Biochemist: The target is ribosomal RNA large subunit methyltransferase E from Acinetobacter baumannii.

Target sequence: MATRITNQKLSKSSRAWMREHLDDPFVKKAQKEGYRARAAYKLLEIQEKYKLIKPGMTVVDLGAAPGSWSQIAGKLVGSKGLVIASDILPMDALPDVTFLQGDFREEAVFEKLLNILNGRQVDIVISDMAPNTSGNRAVDQPRQIYLCELALDFAQKVLGPNGQFVVKVFQGAGFDEFRKQVVDSFDVLKTAKPAASRARSKEVFLVGQGRKKALQ

Starting minibinder: MTRQELVDFLQILYTTAEDDNETRMYYALYEFYKKGGTDTTELRKLYEENPEDARKFDLIAEMGNALR

Predicted starting complex, target first:
């Protein structure tokens, strides 16, 4: 019978798993570097190669929790820049980052992001959004593509002249069609596969530079 | 095991996870326990369809039960 207050022992598996992580030399190294997640290294590689984020820029970070991309963006844009982060999950505060918790699929969240921007044009939208995986690509891939399309739609509405867009997307069904939408929206499209991405992952990052003007 | 110790361990897990899905799972658990949560049933539904995630989720939930 389980009770709320007990000397219940953790299983051998749980204790072994804890010790394994606490003794791992990589854990100590990662703590020293201070990034909130390994995904930080994916953005750092993209930034090193393309120099997308600059001082004074306004950045929107979609799918931001736990906040590793916002950490990097905040440092790069500096005190005169702005980082707005959004995620369905809560996120621990970061200095000089504005956070909106919400489901990006909801119109109300889009409207709240626009209100926070208050007419300010966005220099770059970065998105690392992904659905929770079911383990079935036939289900997961359309869900992922849909989130990418929502991010692109948002970017098309908020990016200023010469605006930029970075989005994680998985190769597979719907990828070529989505890539074409990005090609149609930006002057330049680059495709990146960071070394920090797992080699067998089908994720790539599309980098759109120079927002095309909408037909007037 | 104290709640703060579990929260600290979860912070290690989400900062060092190799897989983005694991990162988000550990972070969701981190936020849950940091806020004083006690019942992981609804949260588990988000992650139980992947056997590897479900196994790791269950290990964390066991640690949460040991707080009691």
């Amino acid at each position: 019978m389980a009770t709320r207050i007990t000397n219940q022992k953790l299983s051998k598996s749980s204790r072994a798993w804890m010790r394994e992580h606490l003794d791992d030399p990589f854990v100590k190294k990662a703590q020293k570097e201070g990034y909130r997640a390994r995904a930080a290294y994916k953005l750092l590689e993209i930034q090193e190669k393309y120099k997308l984020i600059k001082p004074g820029m306004t950045v929107v970070d979609l799918g931001a929790a736990p906040g590793s991309w916002s950490q990097i963006a905040g440092k790069l844009v500096g005190s005169k820049g702005l980082v707005i982060a959004s995620d369905i999950l809560p996120m621990d505060a970061l200095p000089d980052v504005t956070f909106l918790q919400g489901d990006f699929r909801e119109e109300a969240v889009f409207e709240k992001l626009l209100n926070i921007l208050n007419g300010r044009q966005v220099d770059i939208v970065i998105s690392d959004m992904a659905p929770n995986t079911s383990g079935n690509r036939a289900v997961d891939q359309p869900r992922q593509i849909y989130l990418c399309e929502l991010a692109l739609d948002f970017a098309q509405k908020v990016l200023g002249p010469n605006g930029q867009f970075v989005v994680k997307v998985f190769q597979g069904a719907g990828f070529d069609e989505f890539r074409k939408q990005v090609v149609d929206s930006f002057d330049v499209l680059k495709t990146a596969k960071p070394a920090a991405s797992r080699a067998r992952s089908k994720e790539v990052f599309l980098v759109g530079q120079g927002r095309k003007k909408a037909l007037q | 095991m104290t709640r703060q110790e579990l929260v600290d361990f979860l912070q290690i897990l989400y900062t060092t996870a190799e897989d983005d899905n694991e990162t988000r799972m550990y972070y969701a658990l981190y936020e849950f326990y940091k806020k004083g949560g006690t019942d992981t049933t609804e949260l588990r539904k988000l992650y139980e369809e992947n056997p590897e995630d479900a196994r790791k989720f269950d290990l964390i939930a066991e640690m949460g039960n040991a707080l009691r």

Structural biologist: All structures and binding effects here come from predictions of the complex, not from measurements.

Biochemist: What happens when the binder carries I12P, D19E, A66V and R68W?

Structural biologist: Predicted binding is far weaker than for the starting design, our reference. Binder Glu19 gains a salt bridge to target Arg198, but the pose shifts, and the target's Val27, Trp17 and His21 lose packing partners. Proline may distort the first helix, though its effect isn't isolated.

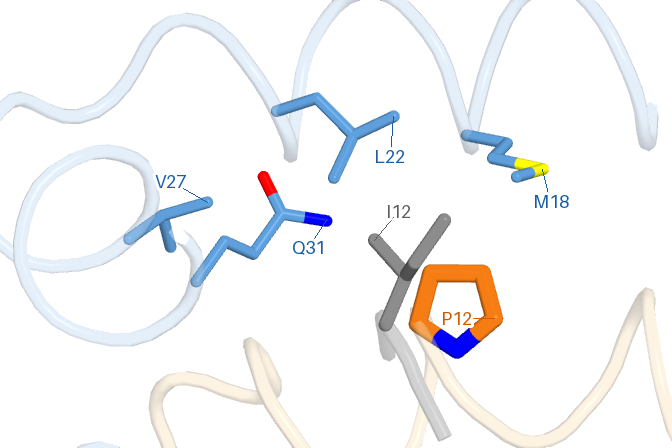
I12P, with the old side chain gray, the new one orange, and target Met18, Leu22, Val27 and Gln31 blue. The close-ups each come from a single predicted structure, whose polar contacts are dashed; the description keeps to bonds found in a majority of the models.

Biochemist: And E62D alone?

Structural biologist: It is slightly disfavored by the calculation. Aspartate keeps the hydrogen bonds to target Ser11 and Ser14 but stops packing against Ser11, perhaps because it is shorter.

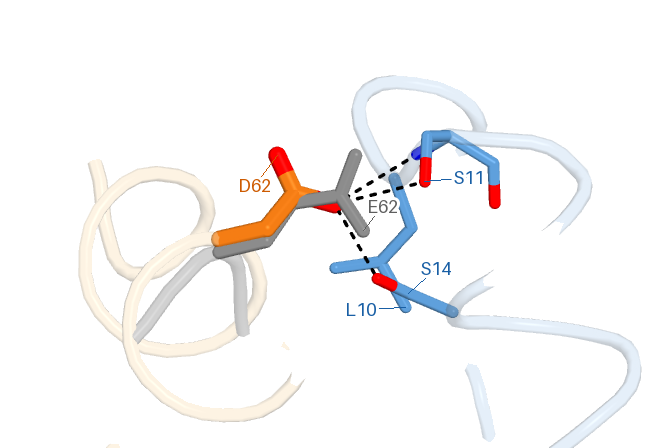
E62D beside target Leu10, Ser11 and Ser14.

Biochemist: What does Y14E do?

Structural biologist: Predicted binding is probably weaker. The tyrosine rests against target Arg36 and Pro66. Glutamate pairs with Arg36 and touches target Tyr35 but leaves Pro66, so a salt bridge may not repay the lost ring packing.

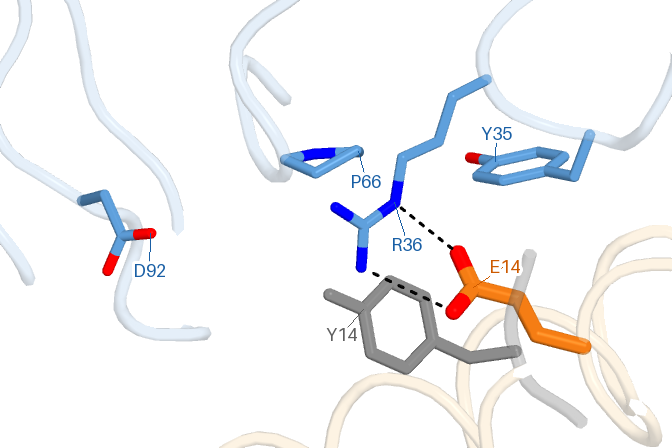
Y14E with target Tyr35, Arg36 and Pro66.

Biochemist: How about M1Y, D19Y, Y27F and E62W?

Structural biologist: This mutant is predicted to impair binding severely. Phenylalanine lacks the hydroxyl that binder Tyr27 offers the backbone of target Pro90 and Asp92, and tryptophan replaces the serine-binding carboxylate. Either could matter, but the new pose is too uncertain to interpret.

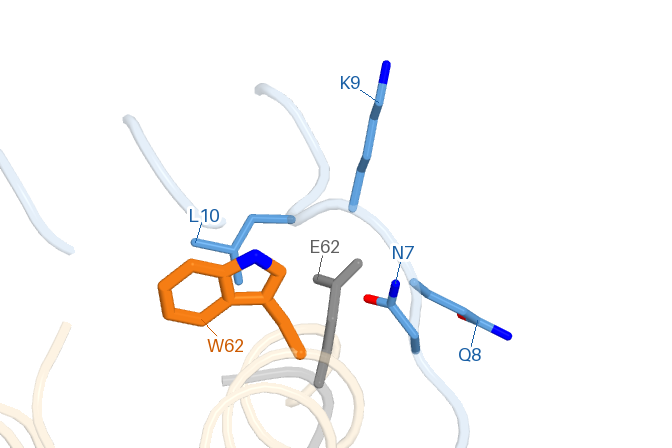
E62W near target Asn7 through Leu10, with the old binder laid onto the new pose.

Biochemist: And Y26F, Y27N and E31R?

Structural biologist: They are expected to reduce affinity greatly, and no reliable pose emerges. In the reference, binder Tyr27 lies against target Ala65, Pro66 and Met91. Asparagine may be too small and polar for that patch, though the other changes could contribute.

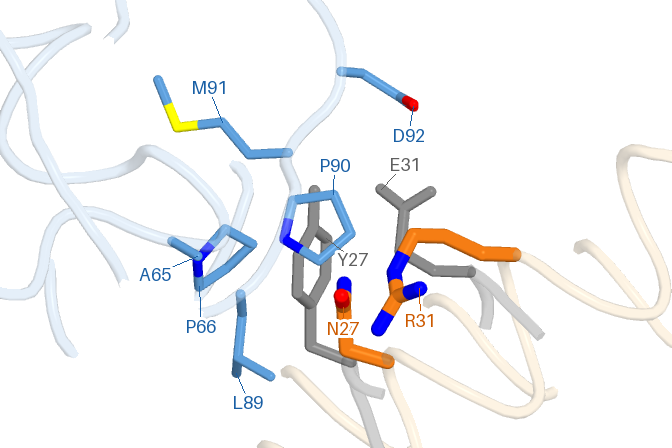
Y27N and E31R with target Ala65, Pro66, Pro90, Met91 and Asp92.

Biochemist: What about D53H?

Structural biologist: Predicted binding is stronger, so this becomes the reference. The aspartate only grazes target Thr133, and histidine has no lasting contact, so direct contacts don't explain it. The effect may be indirect: neighboring binder Glu52 gains a hydrogen bond to that threonine.

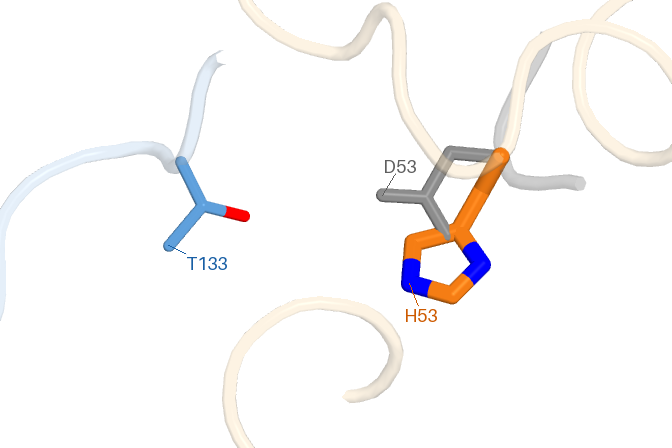
D53H near target Thr133.

Biochemist: Suppose we add M1K, R24N, P51T and N65Y?

Structural biologist: The calculation strongly disfavors that. Binder Arg24 forms a salt bridge with target Asp87 and lies against Leu89. Asparagine instead hydrogen-bonds to the backbone of target Ala130. Losing arginine's charge and reach is a plausible cause, though not the only one.

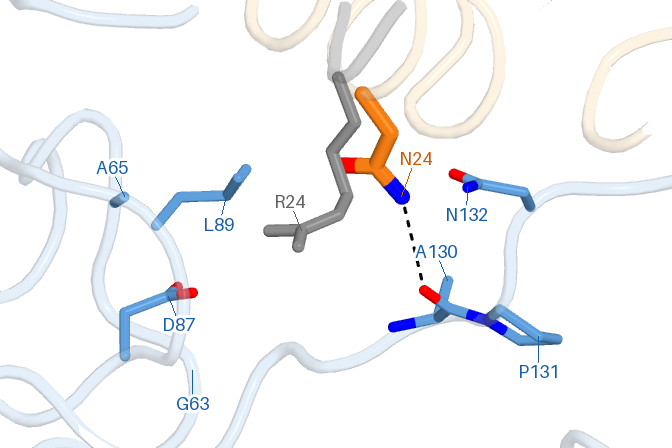
R24N with target Asp87, Leu89 and Ala130.

Biochemist: How do E31Q, I60V and E62D fare?

Structural biologist: They are predicted to improve binding, and all are carried forward. Binder Gln31 still touches target Pro90 and replaces a like-charge encounter with target Asp92 by a hydrogen bond. Binder Val60 stays on target Trp17, while Asp62 loosens its hold on the target's serines. Since E62D alone is slightly unfavorable, relieved repulsion is a likely but unproven explanation.

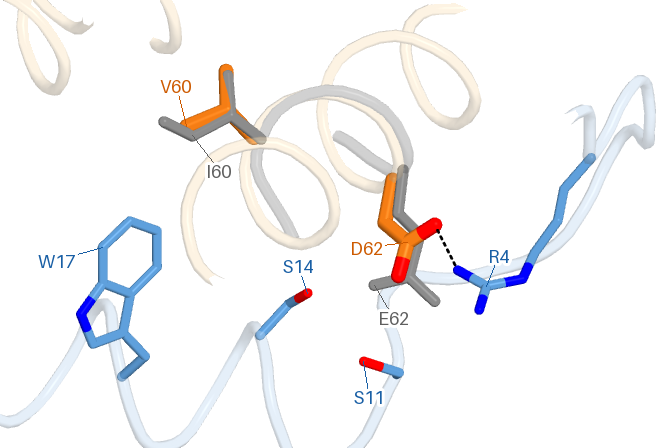
E62D and I60V with target Ser11, Ser14 and Trp17.

Biochemist: What comes of A66F?

Structural biologist: Predicted binding is about the same, so the reference stands. Alanine touches target Leu10, whereas the larger ring finds no steady partner.

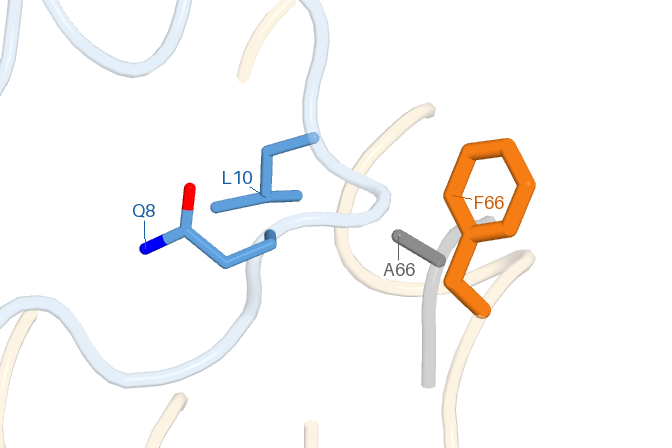
A66F near target Gln8 and Leu10.

Biochemist: And Q11E, A17S and M63I?

Structural biologist: Expected affinity hardly moves, and they aren't kept. Binder Glu11 and Ser17 only skim the target. Isoleucine preserves methionine's hydrophobic contacts with target Leu10, Trp17 and Met18, losing the one with Ser14.

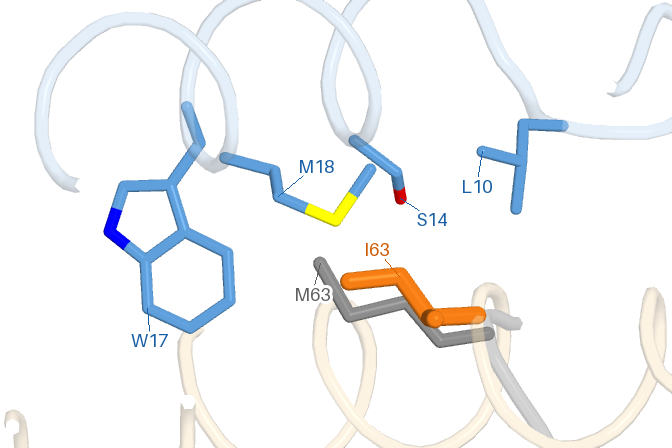
M63I with target Leu10, Ser14, Trp17 and Met18.

Biochemist: What about N21H, Y30N, N65W and R68S?

Structural biologist: The calculation rates this mutant level with the reference, which stays. Binder His21 adds contacts with target Ala130 and Pro131, and binder Trp65 meets target Arg4, but removing the tyrosine costs a hydrogen bond to target Asp92. Gains and losses may cancel.

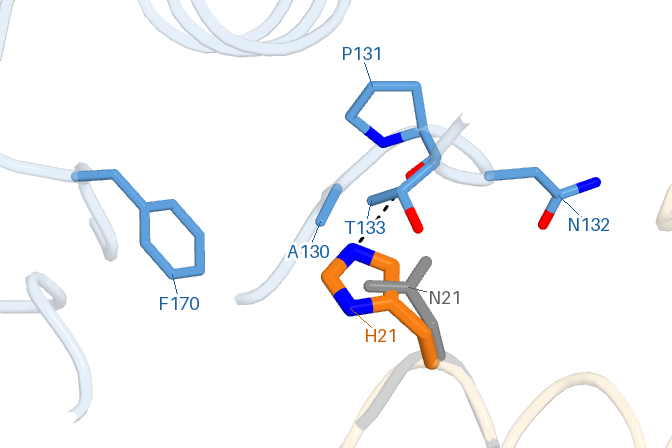
N21H beside target Ala130, Pro131 and Thr133.

Biochemist: And L13W, Y14L and Y27E?

Structural biologist: Predicted binding is much weaker, with no dependable pose. In the reference, binder Leu13 fits against target Trp17 and His21, and both tyrosines touch target Pro66. Tryptophan may crowd its site, and glutamate would bring negative charge to a nonpolar patch beside target Asp92.

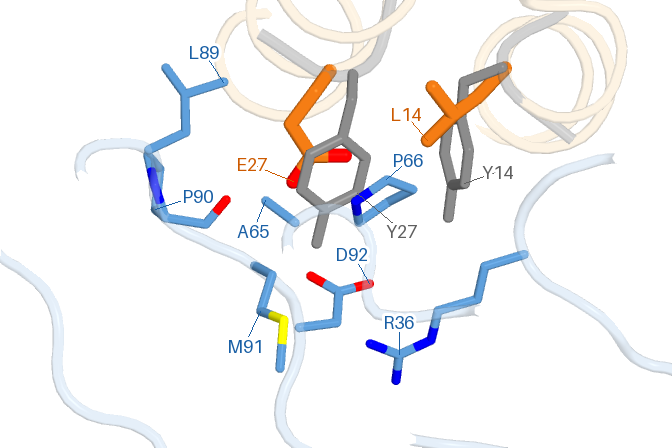
Y27E and Y14L with target Arg36, Pro66, Met91 and Asp92.

Biochemist: What do A17S, N21S, L46K and M63I do together?

Structural biologist: They are expected to enhance affinity, giving a new reference. Target Asn132 gains a hydrogen bond from the backbone of binder Lys46 and packing from binder Tyr47, while the smaller Ser21 eases off target Thr133. A17S and M63I also occur in a neutral mutant, which suggests that L46K or N21S helps the fit along this target loop.

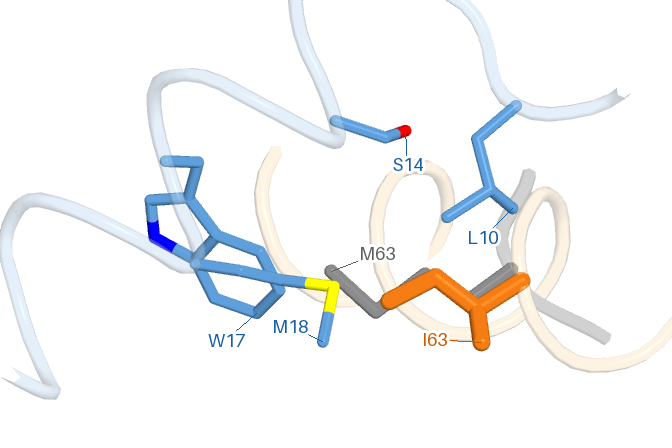
M63I among target Leu10, Ser14, Trp17 and Met18.

Biochemist: How about K56Y, D62H, I63S and A66V?

Structural biologist: Predicted binding is essentially unchanged, so none is adopted. Binder His62 trades the serine hydrogen bonds for packing on target Asn7 and Leu10. Binder Ser63 gives up hydrophobic contacts, but Tyr56 settles against target Trp17, possibly compensating.

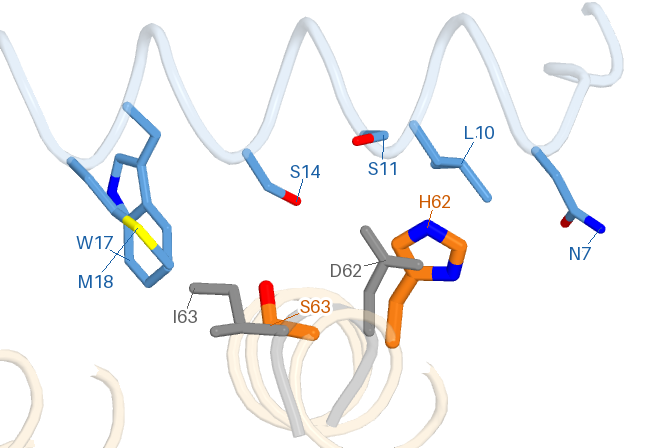
D62H and I63S with target Asn7, Leu10, Ser14 and Trp17.

Biochemist: And V60R, A66K and L67A?

Structural biologist: These are predicted to impair binding. Target Trp17 loses contact with binder position 60 and Phe9, although binder Lys66 reaches target Thr6. Arginine may suit this hydrophobic cluster less well than valine or isoleucine, but it isn't tested alone.

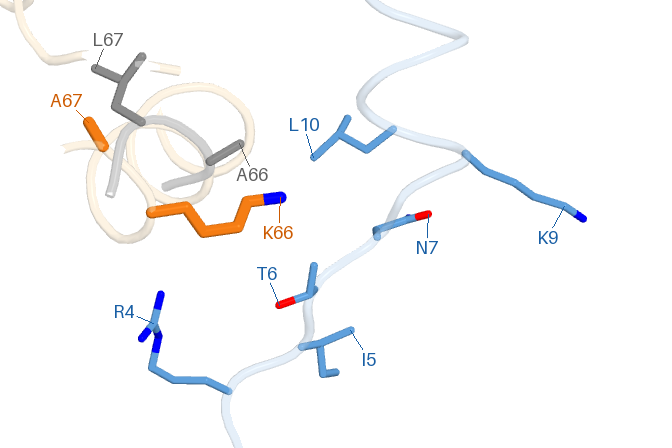
A66K and L67A near target Thr6, Lys9 and Leu10.

Biochemist: What does R68Y do?

Structural biologist: It leaves expected affinity about where it is, and the reference stays. Neither side chain holds on to the target from the binder's tail.

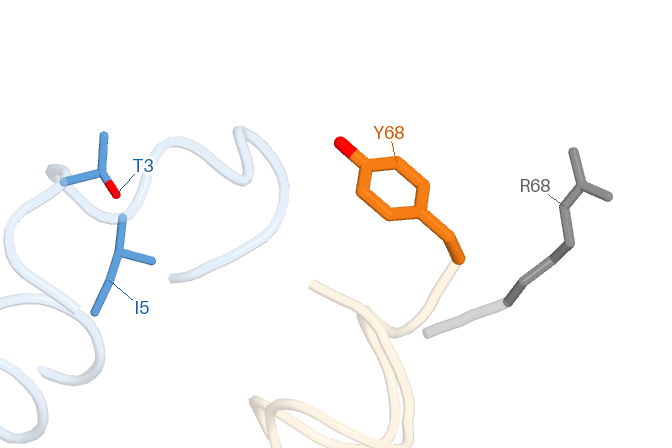
R68Y near target Thr3 and Ile5.

Biochemist: And T2E, Y14I and Y47S?

Structural biologist: That mutant is heavily disfavored by the calculation. Binder Ile14 keeps target Pro66 but loses Arg36, and target Asn132 loses its contacts with binder positions 46 and 47. Binder position 2 has no steady contact either way, so the missing rings are the likelier cause.

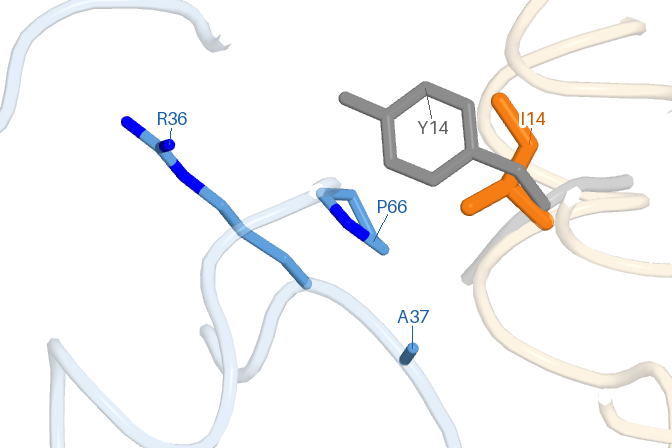
Y14I with target Arg36, Ala37 and Pro66.

Biochemist: Which design is best overall?

Structural biologist: The one carrying A17S, N21S, E31Q, L46K, D53H, I60V, E62D and M63I. Its predicted binding is far stronger than the starting design's, and its interface is confidently modelled.

Final sequence: MTRQELVDFLQILYTTSEDDSETRMYYALYQFYKKGGTDTTELRKKYEENPEHARKFDLVADIGNALR

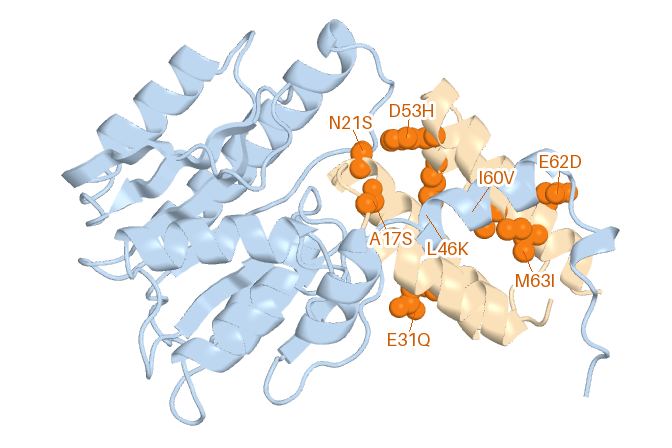
The final complex, with the target pale blue, the binder pale orange and the changed side chains as orange spheres.

Biochemist: So what does this target want from a binder?

Structural biologist: The predictions favor tyrosines at binder positions 14 and 27, around target Pro66, and hydrophobic side chains such as the binder's Phe9, Leu13 and Val60 around target Trp17. They favor matched polar partners too: binder Arg24 opposite target Asp87, and neutral Gln31 beside target Asp92. Binder Asp20 pairs with target Lys42 and Lys168, though it is never varied. The preferred design also has His53, and places the Lys46 backbone and Tyr47 ring against target Asn132.

Binder positions 62, 63, 66 and 68 look more tolerant. The calculations argue against proline in the first helix, replacing Tyr14 or Tyr27, shortening Arg24 and putting arginine at position 60, although most of those warnings rest on mutants with several changes.